# Side-chain substitutions in a nanobody modelled against an ArsR family regulator

A tryptophan is the only aromatic residue in the site considered here, a largely helical surface of a bacterial DNA-binding transcriptional regulator of the ArsR family. Aliphatic and charged side chains make up much of the remainder. The binder is a 125-residue nanobody. All structures, and all judgements of whether binding rises, falls or holds, come from computation rather than measurement.

Target sequence: MARPRREADAEPIDLLLHALGDPTRRRMIERLGQRPHAVSALADLAGITLTAVGQHIRVLEEAGLVTSSKLGRVRSCQLDHGGLKIVEQWLSARRSAWDRRLDALGSVLSGQ

Starting nanobody sequence: QVQLVESGGGLVQTGGSLRLSCAASGRTARINIIGWFRQAPGKEREFVSSISHVPGSTFYANSVKGRFTISRDNAKNTVYLQMNSLKAEDTAVYYCAAVLLGRIELRPVSEAQYWGQGTQVTVSS

Predicted structure:
């Protein structure tokens, strides 16, 4: 049996979970869930530099959790609900498989 | 940056079969959905089929349901389109297409963010 090749060692779910695994990025997502924000406003709200918030935005964009666009001189950031929906679907699939295993075990134990 | 390379096109008789491959390379972790479009002479590019990495869903245009099967290999970087019971109206250039994370479907042509160069499929009687 051939071993699976390491594809840069990352899959789509890895990008999503990595993006959500940082407290600053989670707070940014919470704020963007309320309304879009200018990138500079997100930096102020997070108490970090513009360069630092830009790096966080890049991580979130790669994971499909936010989008940004430039209107004139202002770069605005908004939540992309598609990324969160993919995480929800992944979790749902895991829970359904788990529930089926627990049901099967319960049947075996109760039918001893 | 993601590159998509199609292969497997060719000439086949009506009722025959072909298997198309789409190999993805580069930053493939950003790609959740890969699929196929086709463009017949004088027509607009149309959706054929797609498959997602998460949660693994497949979709087909009504015109190909039951004849075409899309699949993903265990390496997760290659998507296949098995085309059976081919008809003259399947003659087209077939394009592999992909969308980045955040998109949950590929069906509209405007959603595709990456394209291959295309592979010709010709079905003759």
């Amino acid at each position: 049996m051939a071993r699976p090749r390491r594809e840069a060692d990352a899959e789509p779910i890895d990008l999503l979970l990595h993006a959500l695994g940082d407290p600053t990025r989670r707070r940014m997502i919470e704020r963007l869930g309320q309304r879009p924000h200018a990138v500079s406003a997100l930096a102020d709200l997070a108490g970090i530099t513009l360069t630092a918030v830009g790096q966080h935005i890049r991580v979130l964009e790669e994971a499909g959790l936010v989008t940004s666009s430039k209107l004139g001189r202002v770069r605005s950031c908004q939540l992309d609900h598609g990324g969160l929906k993919i995480v929800e679907q992944w979790l749902s699939a895991r829970r359904s498989a788990w529930d089926r295993r627990l049901d099967a075990l319960g049947s075996v134990l109760s039918g001893q | 940056q993601v590159q998509l390379v199609e292969s497997g096109g060719g000439l086949v008789q009506t009722g025959g079969s072909l298997r198309l491959s789409c190999a993805a390379s580069g930053r493939t972790a950003r790609i959740n959905i890969i699929g196929w479009f086709r463009q017949a002479p004088g027509k607009e590019r149309e959706f054929v089929s797609s498959i997602s990495h998460v949660p693994g869903s497949t979709f087909y245009a009504n015109s190909v349901k039951g004849r075409f099967t899309i699949s993903r290999d265990n390496a997760k970087n290659t998507v296949y389109l098995q085309m059976n019971s081919l008809k003259a109206e399947d003659t087209a250039v077939y394009y592999c297409a992909a969308v980045l994370l955040g998109r949950i479907e590929l069906r509209p042509v405007s959603e595709a963010q990456y394209w291959g160069q295309g592979t010709q499929v010709t079905v003759s009687s």

Numbering is sequential along each chain and follows no antibody convention. In the starting model, CDR1 uses R27 and R30 to engage target E62, while A29 lies against target A10, E11 and L15. In CDR2, H53 meets target E11 and P12, V54 meets I86 and W90, and P55 meets Q89. From CDR3, L101 rests on target P12, L15 and A63, R103 forms a salt bridge with D80, and I104 lies along K85.

Every substitution is in the nanobody. Each variant is built from and compared with the parent sequence, meaning the best design at that point.

## N32→Q

N32→Q underperforms the starting sequence in silico. In CDR1, N32 only grazes target P12 and I86. Glutamine keeps the amide and adds a methylene, yet the complex can no longer be modelled with confidence. Space may be limited here, although such faint contacts explain little.

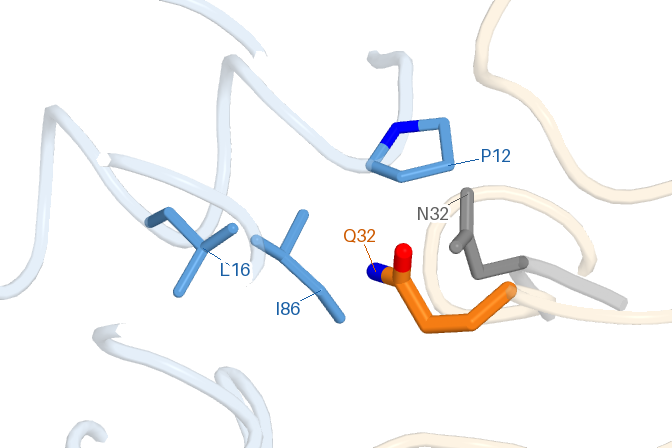
N32→Q overlaid on the parent's pose near target P12, L16 and I86, with the old side chain gray, the new one orange and target residues blue. Throughout, dashed lines are the polar contacts of just the one model drawn; the text counts only contacts that most of the models share.

## A29→L + S52→N + H53→F + I104→V

This variant outperforms in silico and becomes the parent sequence. L29 covers the same target residues as alanine, A10, E11 and L15, with a larger nonpolar group. F53 keeps P12 but gives up E11, and position 52 has no consistent contact before or after. V104 retains target K85 and adds G82 and I86.

Elsewhere, nanobody R30 gains a hydrogen bond to the backbone of target E62, and R72 a salt bridge with E11. Improved nonpolar packing is plausible, but no single substitution can be credited.

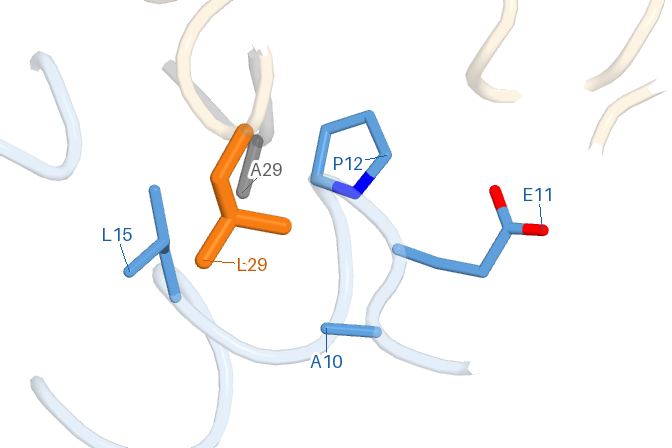
A29→L beside target A10, E11, P12 and L15.

## G56→R

With G56→R, the nanobody underperforms in silico, and glycine stays. Neither residue makes a lasting target contact from this CDR2 position, so the contacts leave the decline unexplained.

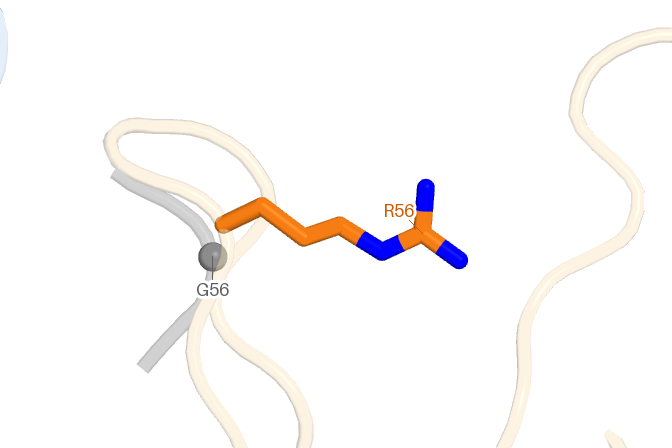
G56→R, with no target residue near enough to be drawn.

## L29→K + R30→Y + N32→L + V104→Y

Together these substitutions underperform by a wide margin in silico, and no reliable pose emerges. Lysine brings charge to the contact with target L15, R30 and its hydrogen bond to E62 are removed, and tyrosine adds bulk where V104 meets G82, K85 and I86. Any of these, or the change at lightly engaged N32, could contribute.

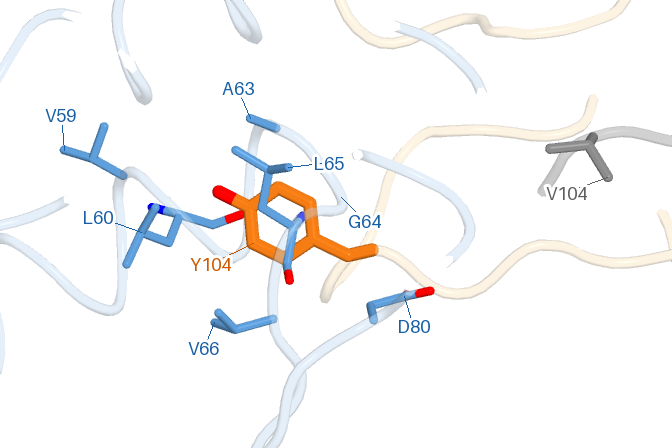
V104→Y overlaid on the parent's pose near target A63, G64, L65 and D80.

## F53→R

F53→R greatly underperforms in silico, leaving the binding mode uncertain. The phenylalanine rests on target P12, and aromatic rings generally pack well against proline. A flexible, charged arginine probably replaces that flat surface poorly, even with target E11 nearby.

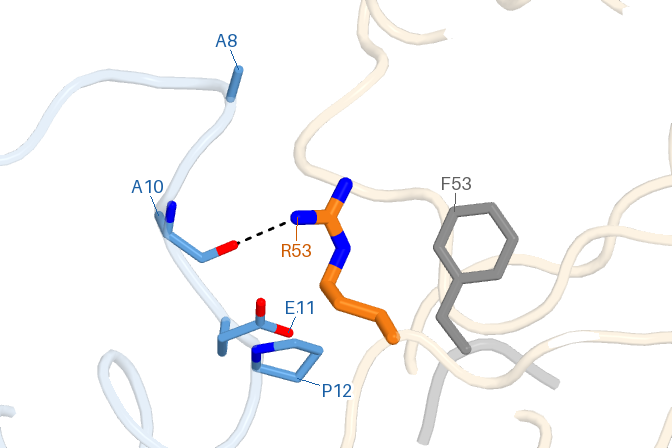
F53→R near target A8, A10, E11 and P12.

## F53→Y

In silico, F53→Y performs on a par with the parent sequence, which keeps F53. Tyrosine preserves the contact with target P12. This suggests that the ring is the useful feature and that the added hydroxyl makes little difference.

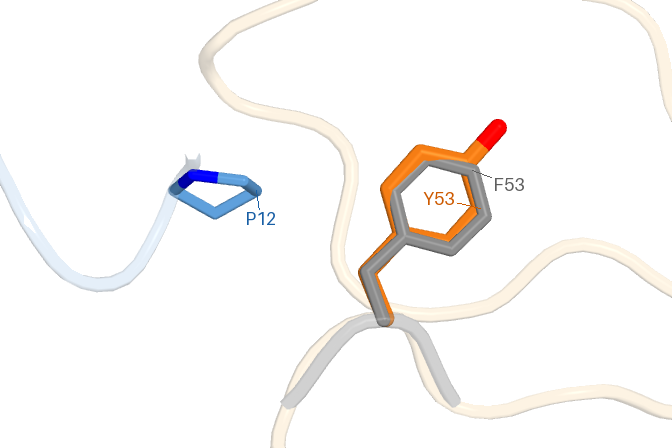
F53→Y against target P12.

## L101→F

The L101→F variant underperforms severely in silico. In CDR3, leucine sits among target P12, L15 and A63, whereas phenylalanine yields no dependable placement. Both are hydrophobic, so the larger, rigid ring may simply not fit.

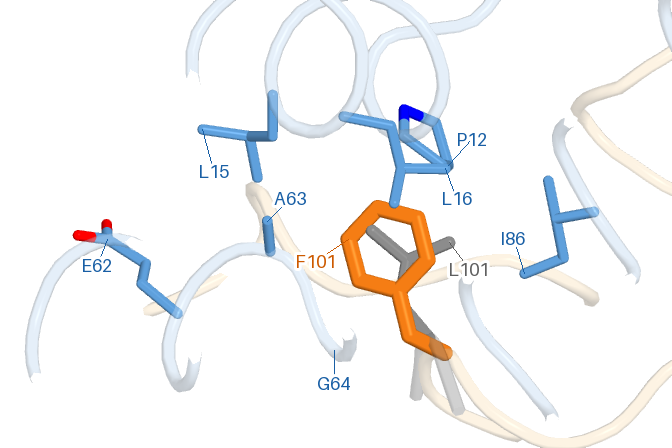
L101→F among target P12, L15, L16, A63 and I86.

## R30→N + L101→Q

This pair also underperforms heavily in silico, with no well-supported pose. Asparagine lacks the reach and charge that R30 offers target E62, and glutamine puts a polar amide into leucine's nonpolar surroundings. The two effects cannot be separated.

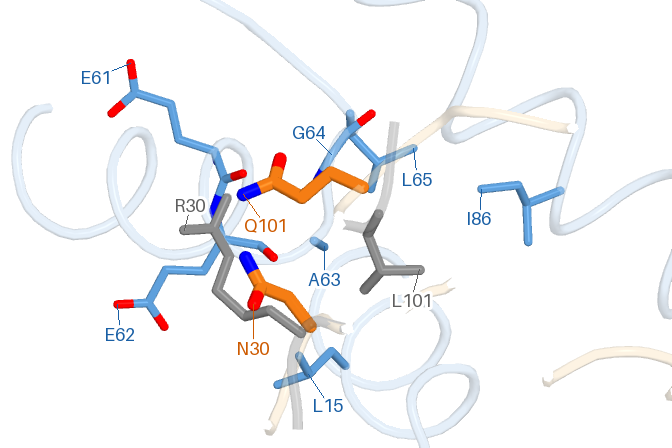
R30→N + L101→Q overlaid on the parent's pose near target L15, E62, A63 and I86.

## L29→F + I31→T + G102→K + V104→I

The combination markedly underperforms in silico and cannot be placed with confidence. It enlarges the residues facing target L15 and K85 and makes position 31, at the edge of P12, more polar. G102 skirts target G64, D80, G82, G83 and I86, where a lysine might lack room, though the cause is not isolated.

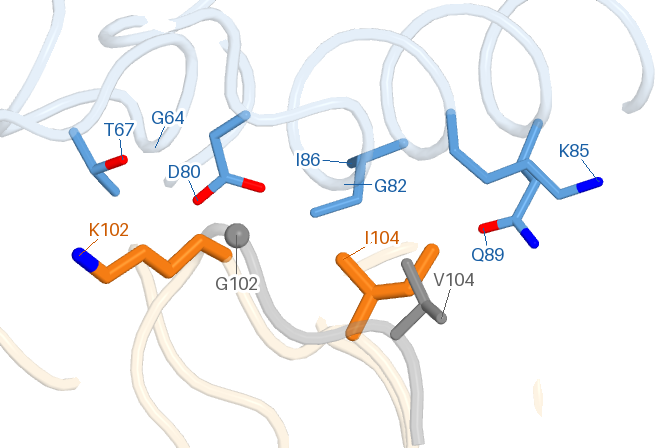
G102→K and V104→I overlaid on the parent's pose near target G64, D80, G82, K85 and I86.

## P55→V

P55→V outperforms in silico and is carried into the parent sequence. Valine lies against target Q89, as proline does, but nanobody N32 and L101 now also pack against target I86. Removing proline's backbone constraint may let CDR2 and its neighbouring loops settle more closely, which would make the benefit indirect.

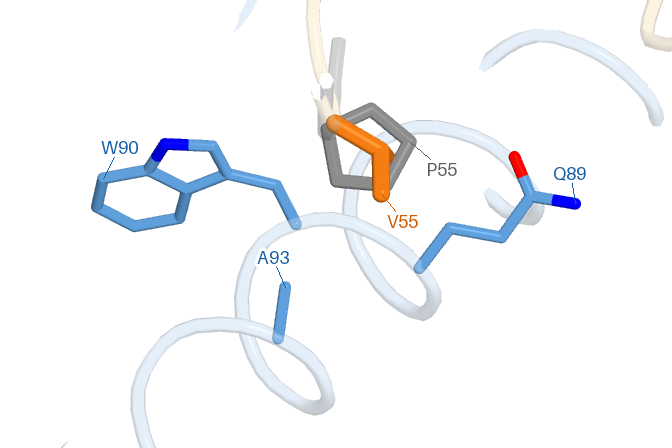
P55→V beside target Q89, W90 and A93.

## L101→E + V104→I

In silico, this variant underperforms the new parent sequence by far, and its pose is unresolved. L101 now contacts target P12, L15, L16, A63 and I86, a nonpolar pocket in which a carboxylate should be costly to bury. Glutamate is the likelier cause, since I104 is accommodated in the starting model, but neither change is tested alone.

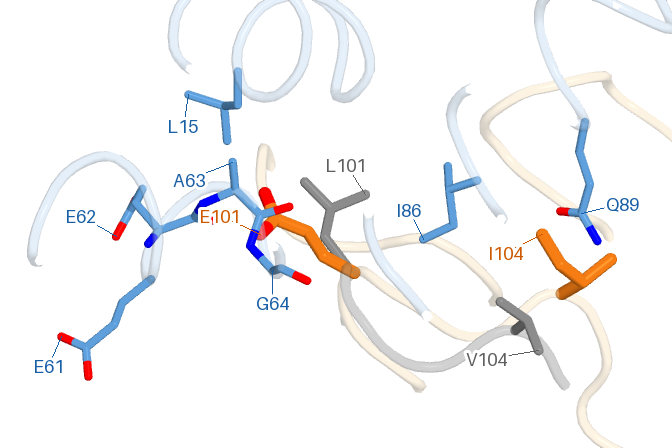
L101→E + V104→I overlaid on the parent's pose near target L15, E62, A63, I86 and Q89.

## L29→S + F53→E + V55→S + R103→W

These substitutions sharply underperform in silico, giving no trustworthy complex. Polar groups replace the nonpolar side chains facing target A10 and E11, P12, and Q89. Tryptophan replaces an R103 that by now only brushes target I86. The combined loss of hydrophobic surface is a reasonable explanation.

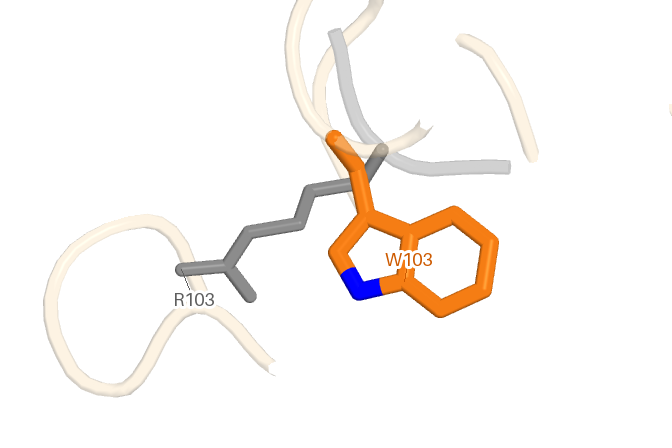
R103→W overlaid on the parent's pose, with no target residue within drawing range.

## N52→G + L101→V + G102→S + V104→I

This set likewise underperforms greatly in silico, with no settled pose. N52 and G102 touch the target only lightly, while V104 lies on G82, K85 and I86. Valine at 101 shortens the side chain occupying the pocket, but its effect is confounded with the others.

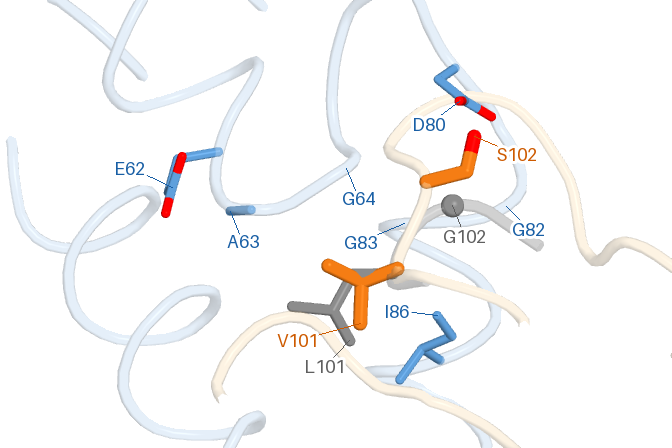
L101→V and G102→S overlaid on the parent's pose near target A63, G64, G82, G83 and I86.

## L101→V

Alone, L101→V still underperforms by a large margin in silico and lacks a reliable pose, so it could account for the preceding result. Valine is shorter and branches closer to the backbone. It probably cannot span the space between target L15, L16 and I86.

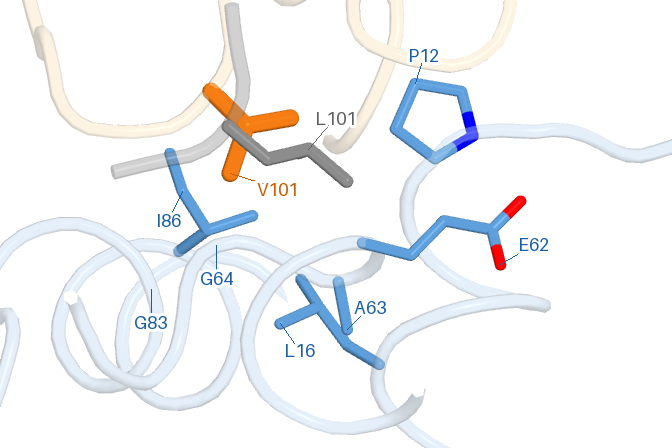
L101→V near target P12, L16, A63 and I86.

## L101→N

L101→N underperforms drastically in silico, again leaving the placement in doubt. Asparagine resembles leucine in outline, but its amide needs hydrogen-bond partners that the pocket's side chains do not supply. Shape alone appears insufficient.

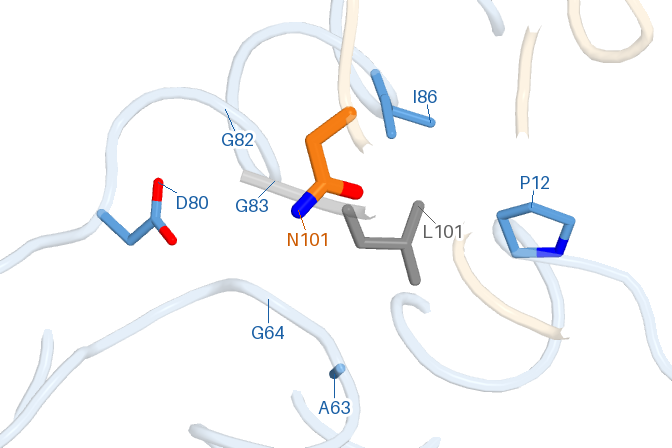
L101→N near target P12, A63, G64 and I86.

## V54→Y

Introducing V54→Y produces a variant that underperforms substantially in silico and has no convincing pose. V54 nestles against target I13, I86 and W90. Tyrosine might seem a natural partner for the tryptophan, but this recess is probably too small for it.

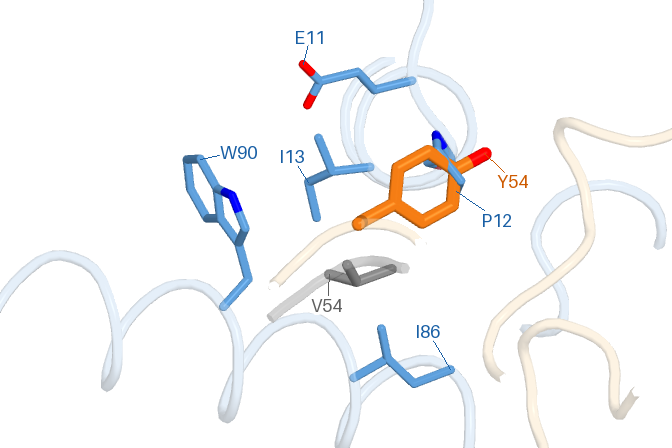
V54→Y overlaid on the parent's pose near target I13, I86 and W90.

## G56→R + P108→S

The pair outperforms in silico, and both substitutions enter the parent sequence. R56 forms a salt bridge with target E11, whereas position 108 in CDR3 has no persistent target contact as either residue. Nanobody L29 gains target P12, while the contacts of N32 with I86 and of L101 with L16 lapse.

G56→R alone underperforms in the earlier background, where it forms no salt bridge. S108, the intervening V55, or both may allow the arginine to reach E11, but these variants do not distinguish among them.

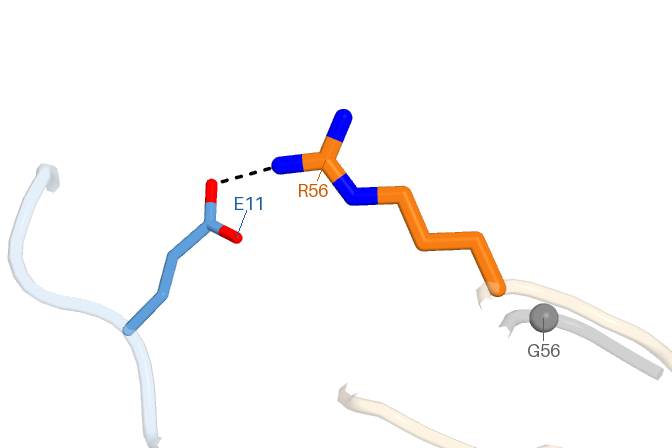
G56→R with target E11.

## L101→M

Even the conservative L101→M underperforms strongly in silico, although a pose is retained. Methionine keeps target P12, A63 and I86 and exchanges L15 for L16. So modest a shift hardly explains the size of the decline. An unbranched, flexible chain may fill the pocket less snugly.

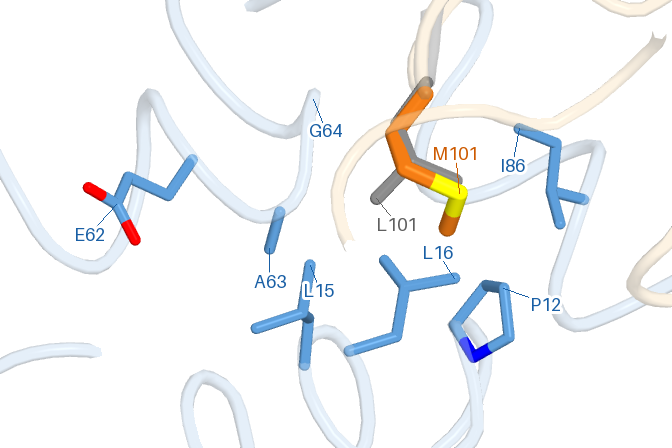
L101→M among target P12, L15, L16, A63 and I86.

## R27→N + R30→I + V55→Y + V104→Q

This variant underperforms by far in silico, and no credible pose remains. Both arginines that pair with target E62 are removed, including the R30 side chain that hydrogen-bonds to the E61 and E62 backbone. Tyrosine adds bulk beside target Q89, and glutamine adds polarity beside I86. Their individual costs are unknown.

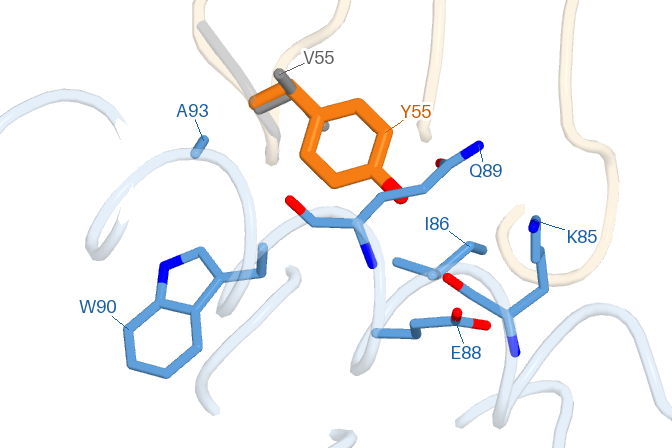
V55→Y overlaid on the parent's pose near target K85, I86, Q89, W90 and A93.

## The resulting design

The best design carries A29→L + S52→N + H53→F + P55→V + G56→R + I104→V + P108→S. It far outperforms the starting sequence in silico, although its predicted interface is only moderately confident.

Final nanobody sequence: QVQLVESGGGLVQTGGSLRLSCAASGRTLRINIIGWFRQAPGKEREFVSSINFVVRSTFYANSVKGRFTISRDNAKNTVYLQMNSLKAEDTAVYYCAAVLLGRVELRSVSEAQYWGQGTQVTVSS

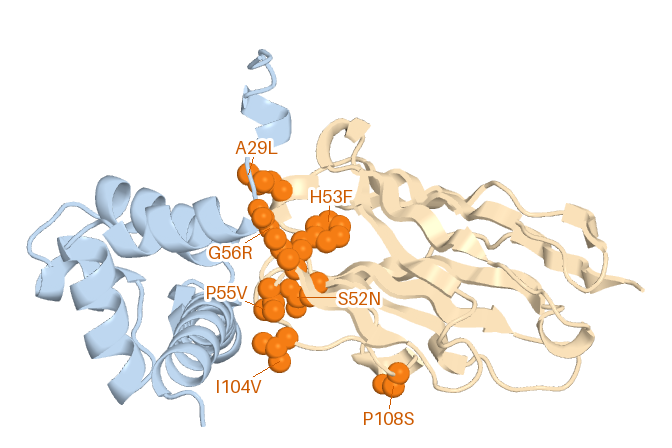
The final complex, with the target pale blue, the nanobody pale orange and side chains that differ from the start as orange spheres.

## What the predictions favor at this site

The predictions favor closely fitted nonpolar side chains at the centre of the interface. Nanobody position 101 calls for leucine against target P12, L15, A63 and I86, since phenylalanine, valine, asparagine and methionine each greatly reduce predicted binding. Position 54 suits a compact valine beside target I13, I86 and W90. Position 53 suits phenylalanine or tyrosine over P12, and position 55 favors valine over proline beside Q89. L29 against target A10, E11, P12 and L15, and V104 against G82, K85 and I86, complete the packing, though neither is tested in isolation.

Around this centre, the model pairs nanobody R27 and R30 with target E62, and R56 with E11. Support for these salt bridges is less direct, and arginine at 56 appears useful only in a background that lets it reach its partner.

The changes to avoid are any of the tested replacements for L101, tyrosine at 54, arginine in place of the ring at 53, and glutamine at 32. Overall, the predictions favor matching the size and shape of each hydrophobic contact and reserving positive charge for the target's nearby glutamates.